Engineer: Which surface of the target does the binder cover?

Analyst: The target is the Listeria protein Lin1276. Our 90-residue minibinder covers a patch made mostly of strands, with both aromatic and charged side chains. Every structure and binding outcome here is computed rather than measured.

Engineer: The target sequence is: METKNVELGSIMAFCVKSLKDIASNIKIYEKSVPTNFVSPSLYFPQPSVSGVGASLSSFKNICIWNIKVFDSDKVKAFKIAEVVRNAFYSKRLIIPVLKPDGEESGFFIRLKSVDIRDGDEFSKSIILNWDSYERYHTEAKMVISDENALQINGGLKNG

The starting binder is: MEIDEEEIKRILKKHGVDEEIILDYDEEKDELDVVSWYKGKPVEVDLILNDEGEPEGKKSYKGDLTPEDVKKLQNLAKDLAELFKKMLNQ

The two are predicted to dock like this:
Amino acid sequence: METKNVELGSIMAFCVKSLKDIASNIKIYEKSVPTNFVSPSLYFPQPSVSGVGASLSSFKNICIWNIKVFDSDKVKAFKIAEVVRNAFYSKRLIIPVLKPDGEESGFFIRLKSVDIRDGDEFSKSIILNWDSYERYHTEAKMVISDENALQINGGLKNG
Amino acid sequence: MEIDEEEIKRILKKHGVDEEIILDYDEEKDELDVVSWYKGKPVEVDLILNDEGEPEGKKSYKGDLTPEDVKKLQNLAKDLAELFKKMLNQ
């Protein structure tokens, strides 16, 4: 994606910062998790994306990030996930975008929800959900899979 | 709250933002998300009541920004927050 993934980086930084009192040096995995993973740790895979129509000229990407919390103690994994979730809600799901130096940029990211789900035997999932709007003209090759797209296909000419 | 869509569009156009908009109002929270397009990328301003109960615009933008762009979007958020204050007081 041509935007430097500033949103993903800011979300990741917020997650890590929320844990400073209970897991300040938590290990982060992004591409893969080794069989001898460190406990505790967080895994940030690629988000999943699906699309629905938003207006006559636009669509909305529904973004879901399934972050894994790994810990040898399932109770501790849940506590970590809970601290992260509570931190997002204490900010009303509106968190700051950070500059490279770690200072706030004055811009924000709004999440729709942050949920905890059971993972496998060694993990809990933190499910982050947010929307990303796009115009049909700019992203004409995006897949449209929802009835709302019928409302906006007829209006897109020069957006 | 009655949303003054035409004034929102006028404010957007004043700051070089597309007047084509998506509005999402949450009446229970008194929060209004204004979505539009700036230089072909989505821009959002979430109009909320801050911890002191005052209207505030929380801006989001997914494109590259020059200092001029930052100033324009800051002024946009400020103008929309002032309009939001007026709409809440109706």

After the binder replacement Glu44→His, does binding go down?

Analyst: No, it is predicted to stay level. On the binder's third strand, glutamate and histidine both rest against target Tyr133, so that contact seems not to need a negative charge. The starting design remains our template, the best so far and the base for the next round.

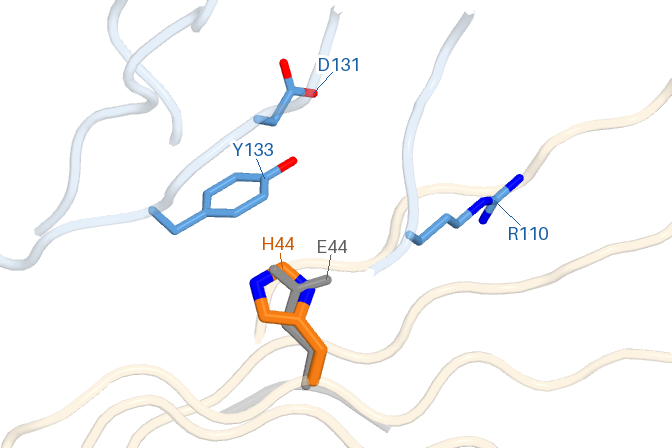
Glu44→His with target Arg110, Asp131 and Tyr133, showing the old side chain in gray, the new one in orange and target residues in blue. The close-ups each come from a single predicted structure, whose polar contacts are dashed; the text counts only contacts that most of the models share.

Engineer: What happens if we go with Asp18→Glu and Lys59→Pro?

Analyst: Predicted binding improves, and both enter the template. Binder loop position 18 keeps its salt bridge to target Arg135. On the fourth strand, proline gives up lysine's hydrogen bond to the target's Gly106 backbone, but still touches target Phe107 and keeps the backbone hydrogen bond with Phe108. It also gains packing against Phe108. That fit and proline's rigidity may help, though this round cannot separate the replacements.

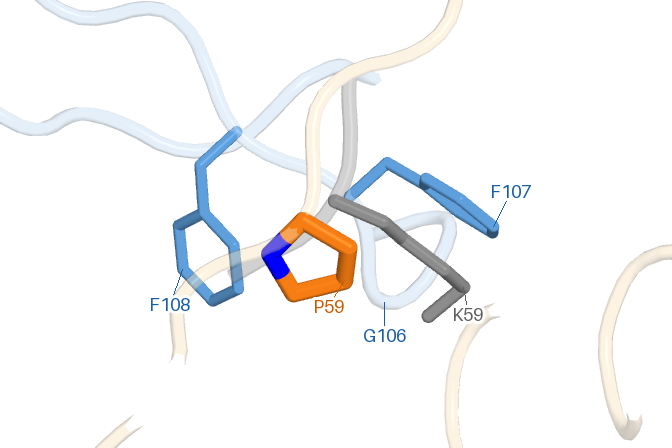
Lys59→Pro with target Gly106, Phe107 and Phe108.

Engineer: Do Asn50→Ile and Leu65→Phe weaken or strengthen binding?

Analyst: They weaken it in the prediction, so neither is kept. Position 50, on the binder's third strand, only grazes target Arg92 either way, and loop position 65 still meets target Phe107. The binder shifts on the target, perhaps to accommodate the larger ring, but either replacement could be responsible.

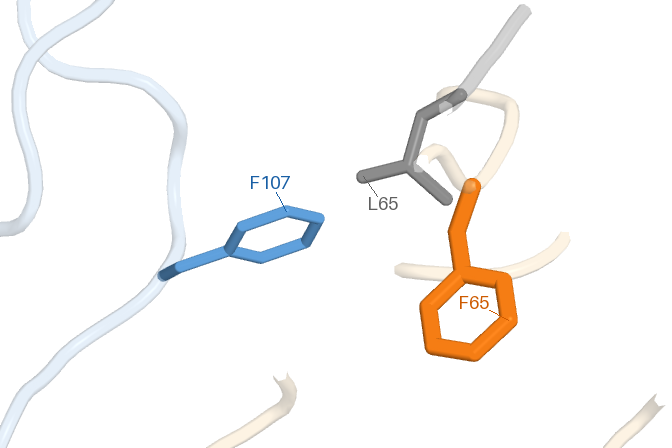
Leu65→Phe with target Phe107.

Engineer: With Ile22→His and Pro59→Trp, does binding drop?

Analyst: Yes, predicted binding drops sharply, and the template stands. Binder Ile22, on the first strand, lies against target Tyr133, while Pro59 fits against the target's Phe107 and Phe108. A polar histidine or bulky tryptophan could spoil those fits, but the variant cannot be placed reliably, so its contacts are unknown.

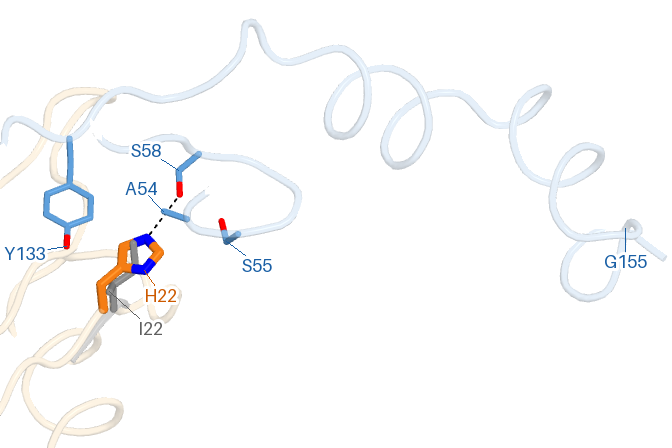
Ile22→His with target Ala54, Ser55, Ser58 and Tyr133.

Engineer: What do Trp37→Arg and Pro42→Phe do to binding?

Analyst: It is predicted to get much weaker, so both are discarded. Binder Trp37, on the second strand, covers target Ser58, Glu134 and Arg135, and Pro42, on the third, touches target Tyr133. The variant has no trustworthy bound arrangement. Arginine might repel target Arg135, or phenylalanine might crowd the tyrosine.

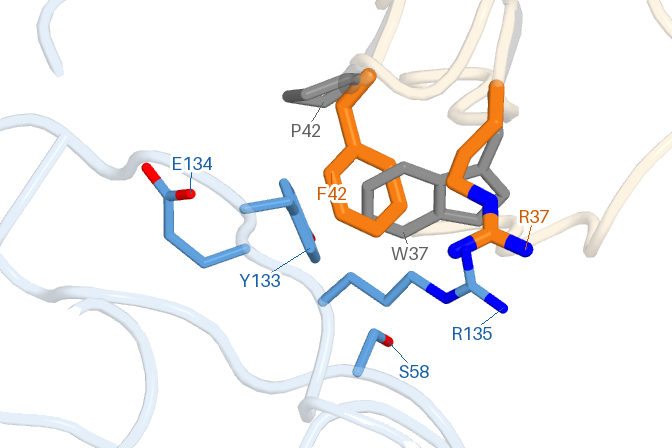
Trp37→Arg and Pro42→Phe with target Ser58, Tyr133, Glu134 and Arg135.

Engineer: Is binding weaker or stronger with Asp24→Glu and Leu65→Ala?

Analyst: Much stronger, as modelled, and both join the template. Binder Asp24, on the first strand, has no consistent target partner. The longer glutamate forms a salt bridge to target Lys60 and a hydrogen bond to Tyr133, despite approaching the target's negative Asp131. Binder Ala65 still touches target Phe107, while binder Ser60 loses its hydrogen bond to the target's Phe108 backbone. Glutamate's reach is a plausible explanation, but the smaller alanine may also contribute.

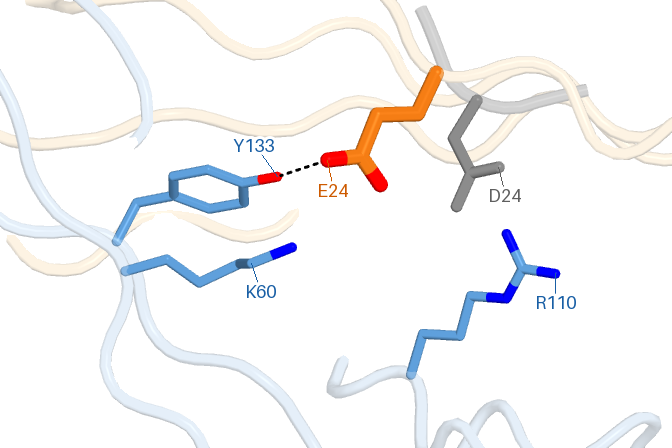
Asp24→Glu with target Lys60, Arg110 and Tyr133.

Engineer: Does binding fall after Glu20→Asp?

Analyst: No, it is expected to hold level. The shorter acid in this binder loop keeps the hydrogen bond to target Ser57 and the salt bridge to target Arg135, so either length appears adequate. The template retains glutamate.

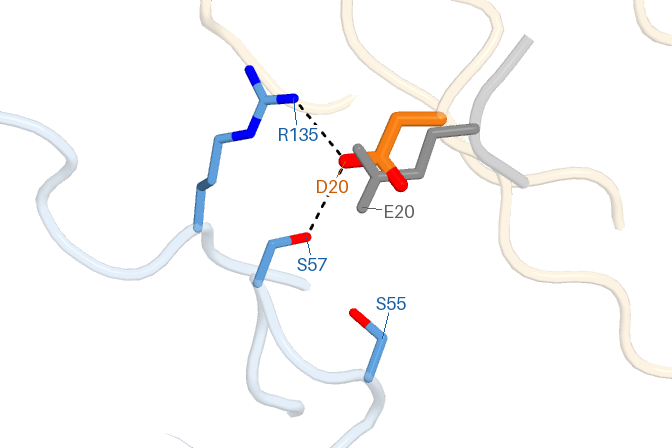
Glu20→Asp with target Ser55, Ser57 and Arg135.

Engineer: What if we go with Ile48→Leu?

Analyst: Computed binding is roughly unchanged. From the binder's third strand, both isomers offer a hydrophobic contact to target Ile94, and their branching seems to matter little. Isoleucine stays.

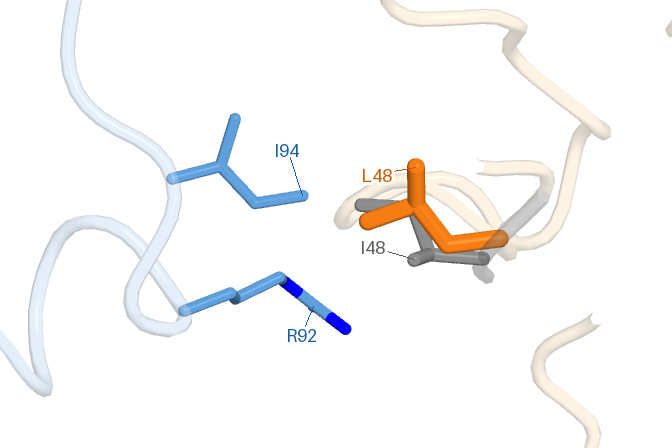
Ile48→Leu with target Arg92 and Ile94.

Engineer: Does Glu20→Asp together with Asn50→Asp weaken or strengthen binding?

Analyst: Neither; the prediction is steady, and the template stays. Binder Asp20 again holds target Ser57 and Arg135. Binder Asp50 only brushes target Arg92, forming no salt bridge despite its charge. Elsewhere, binder Ser60 regains its hydrogen bond, while binder Ile22 loses the contacts with target Ala54 and Ser55 that it has in the template.

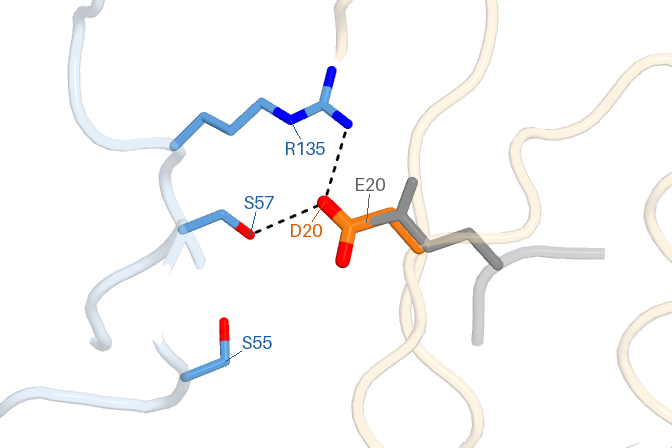
Glu20→Asp, from the paired replacements, with target Ser55, Ser57 and Arg135.

Engineer: After Pro59→Met, does binding go down?

Analyst: Yes, by a large predicted margin, so proline stays. Methionine keeps the contact with target Phe107 and the backbone hydrogen bond with target Phe108, but no longer nestles against Phe108. Binder Ser60's hydrogen bond returns without rescuing the variant. The original lysine lacks that packing too, suggesting that proline's fit, or its restraint of the backbone, matters here.

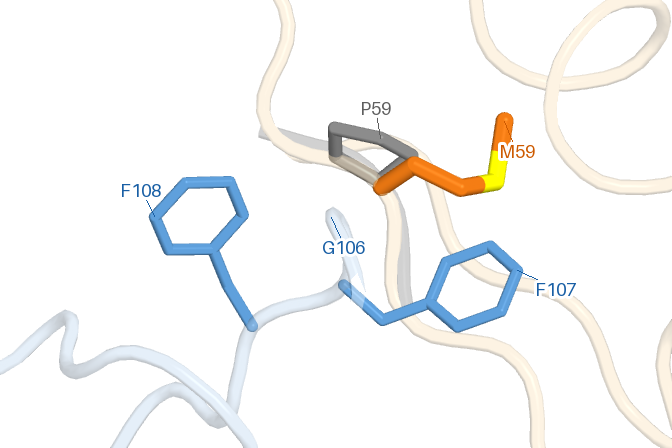
Pro59→Met with target Gly106, Phe107 and Phe108.

Engineer: What happens with Glu20→Leu and Gln74→Leu?

Analyst: Modelled binding gets much weaker, and neither is kept. Binder Leu20 cannot make the hydrogen bond to target Ser57 or the salt bridge to Arg135, and binder Ile22 loses touch with target Ser55. Position 74, in the binder's second helix, scarcely reaches target Gly106 before or after. Losing the acid is the likelier cause, though it is not isolated.

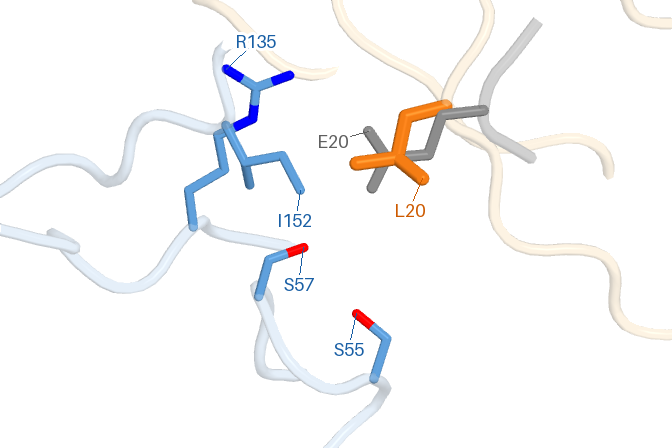
Glu20→Leu with target Ser55, Ser57, Arg135 and Ile152.

Engineer: Does Glu31→Lys weaken or strengthen binding?

Analyst: It weakens predicted binding, so glutamate stays. Reversing this charge on the binder's second strand removes a salt bridge to target Arg110, which the lysine hardly touches. That arginine instead contacts binder Asp33 and pairs with binder Glu44, and binder Ser60 recovers its hydrogen bond. Apparently these gains do not make up the loss.

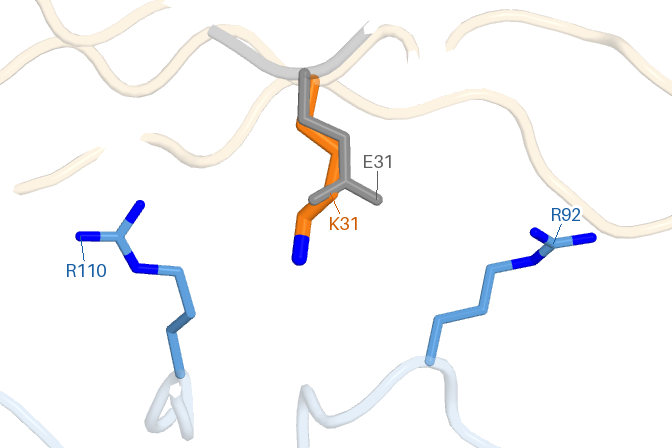
Glu31→Lys with target Arg92 and Arg110.

Engineer: Is binding lower after Asp46→Phe?

Analyst: No, it is predicted to rise instead, and phenylalanine enters the template. Going into this round, binder Asp46 on the third strand merely leans on target Arg110, without the salt bridge it has in the starting design. The ring keeps that contact and adds target Ile94, Phe108 and Ile109, while binder Ser60's hydrogen bond returns. Covering this hydrophobic patch probably explains the gain.

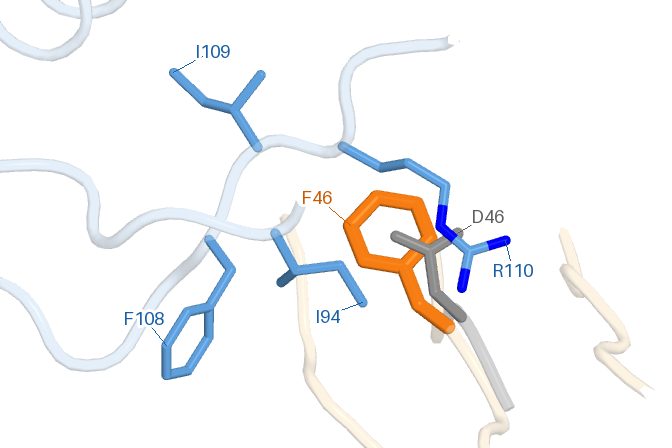
Asp46→Phe with target Ile94, Phe108, Ile109 and Arg110.

Engineer: How does binding respond to Val70→Ile?

Analyst: It hardly moves in the prediction. Either side chain meets target Phe107 from the binder's second helix, and the extra carbon finds no new partner. Valine stays.

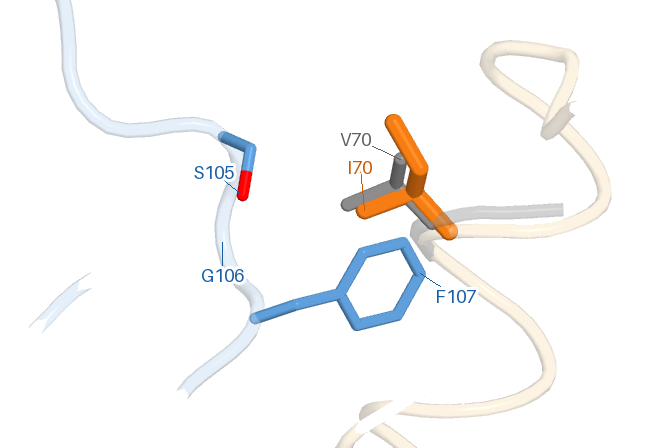
Val70→Ile with target Ser105, Gly106 and Phe107.

Engineer: Does Lys58→Val make binding weaker or stronger?

Analyst: Neither; computed binding holds steady, and lysine stays. Both residues lie against target Ile94 and Phe108 from the binder's fourth strand. Binder Lys62 gains contact with target Val6, but binder Phe46 loses target Ile94 and Phe108, and binder Ile48 also loses Ile94. These contacts alone don't explain the level result.

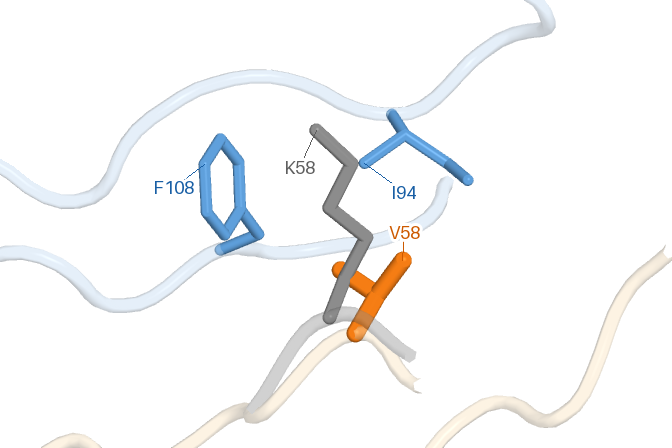
Lys58→Val with target Ile94 and Phe108.

Engineer: Which design comes out best overall?

Analyst: The one carrying Asp18→Glu, Asp24→Glu, Asp46→Phe, Lys59→Pro and Leu65→Ala. It is predicted to bind far better than the start, with a confidently modelled interface.

Its sequence is: MEIDEEEIKRILKKHGVEEEIILEYDEEKDELDVVSWYKGKPVEVFLILNDEGEPEGKPSYKGDATPEDVKKLQNLAKDLAELFKKMLNQ

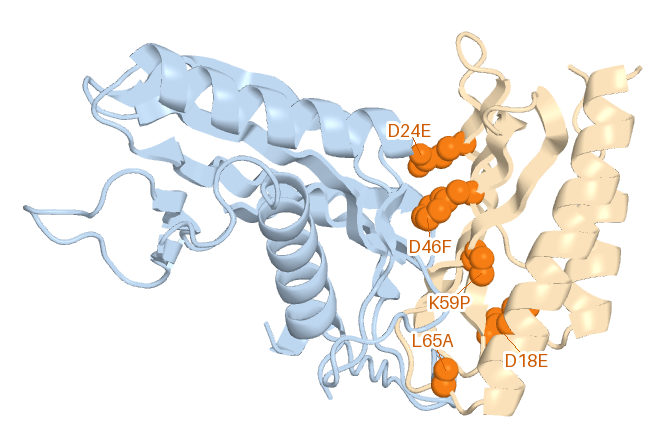
The whole final complex, with the target pale blue, the binder pale orange and side chains that differ from the start as orange spheres.

Engineer: So what does this target want from a binder?

Analyst: The predictions favor hydrophobic cover over target Ile94 and Phe107 through Ile109. That means proline at binder position 59, with its backbone hydrogen bond, and phenylalanine at 46. Around target Tyr133 and its neighbors, the favored designs keep binder Ile22, Trp37 and Pro42, though these are only ever changed in paired rounds.

They also favor acids facing the target's positive charges: either aspartate or glutamate at binder 18 and 20 for target Arg135, and glutamate at 31 for target Arg110. Glutamate at binder 24, reaching target Lys60, is favored in combination with a small alanine at 65. Binder positions 44, 48, 58 and 70 tolerate the alternatives tried.

The predictions argue against methionine at binder 59 and lysine at 31. On the less direct evidence of paired replacements, they also discourage removing the acid at 20, putting histidine at 22 or arginine at 37, and adding large rings at 42, 59 or 65.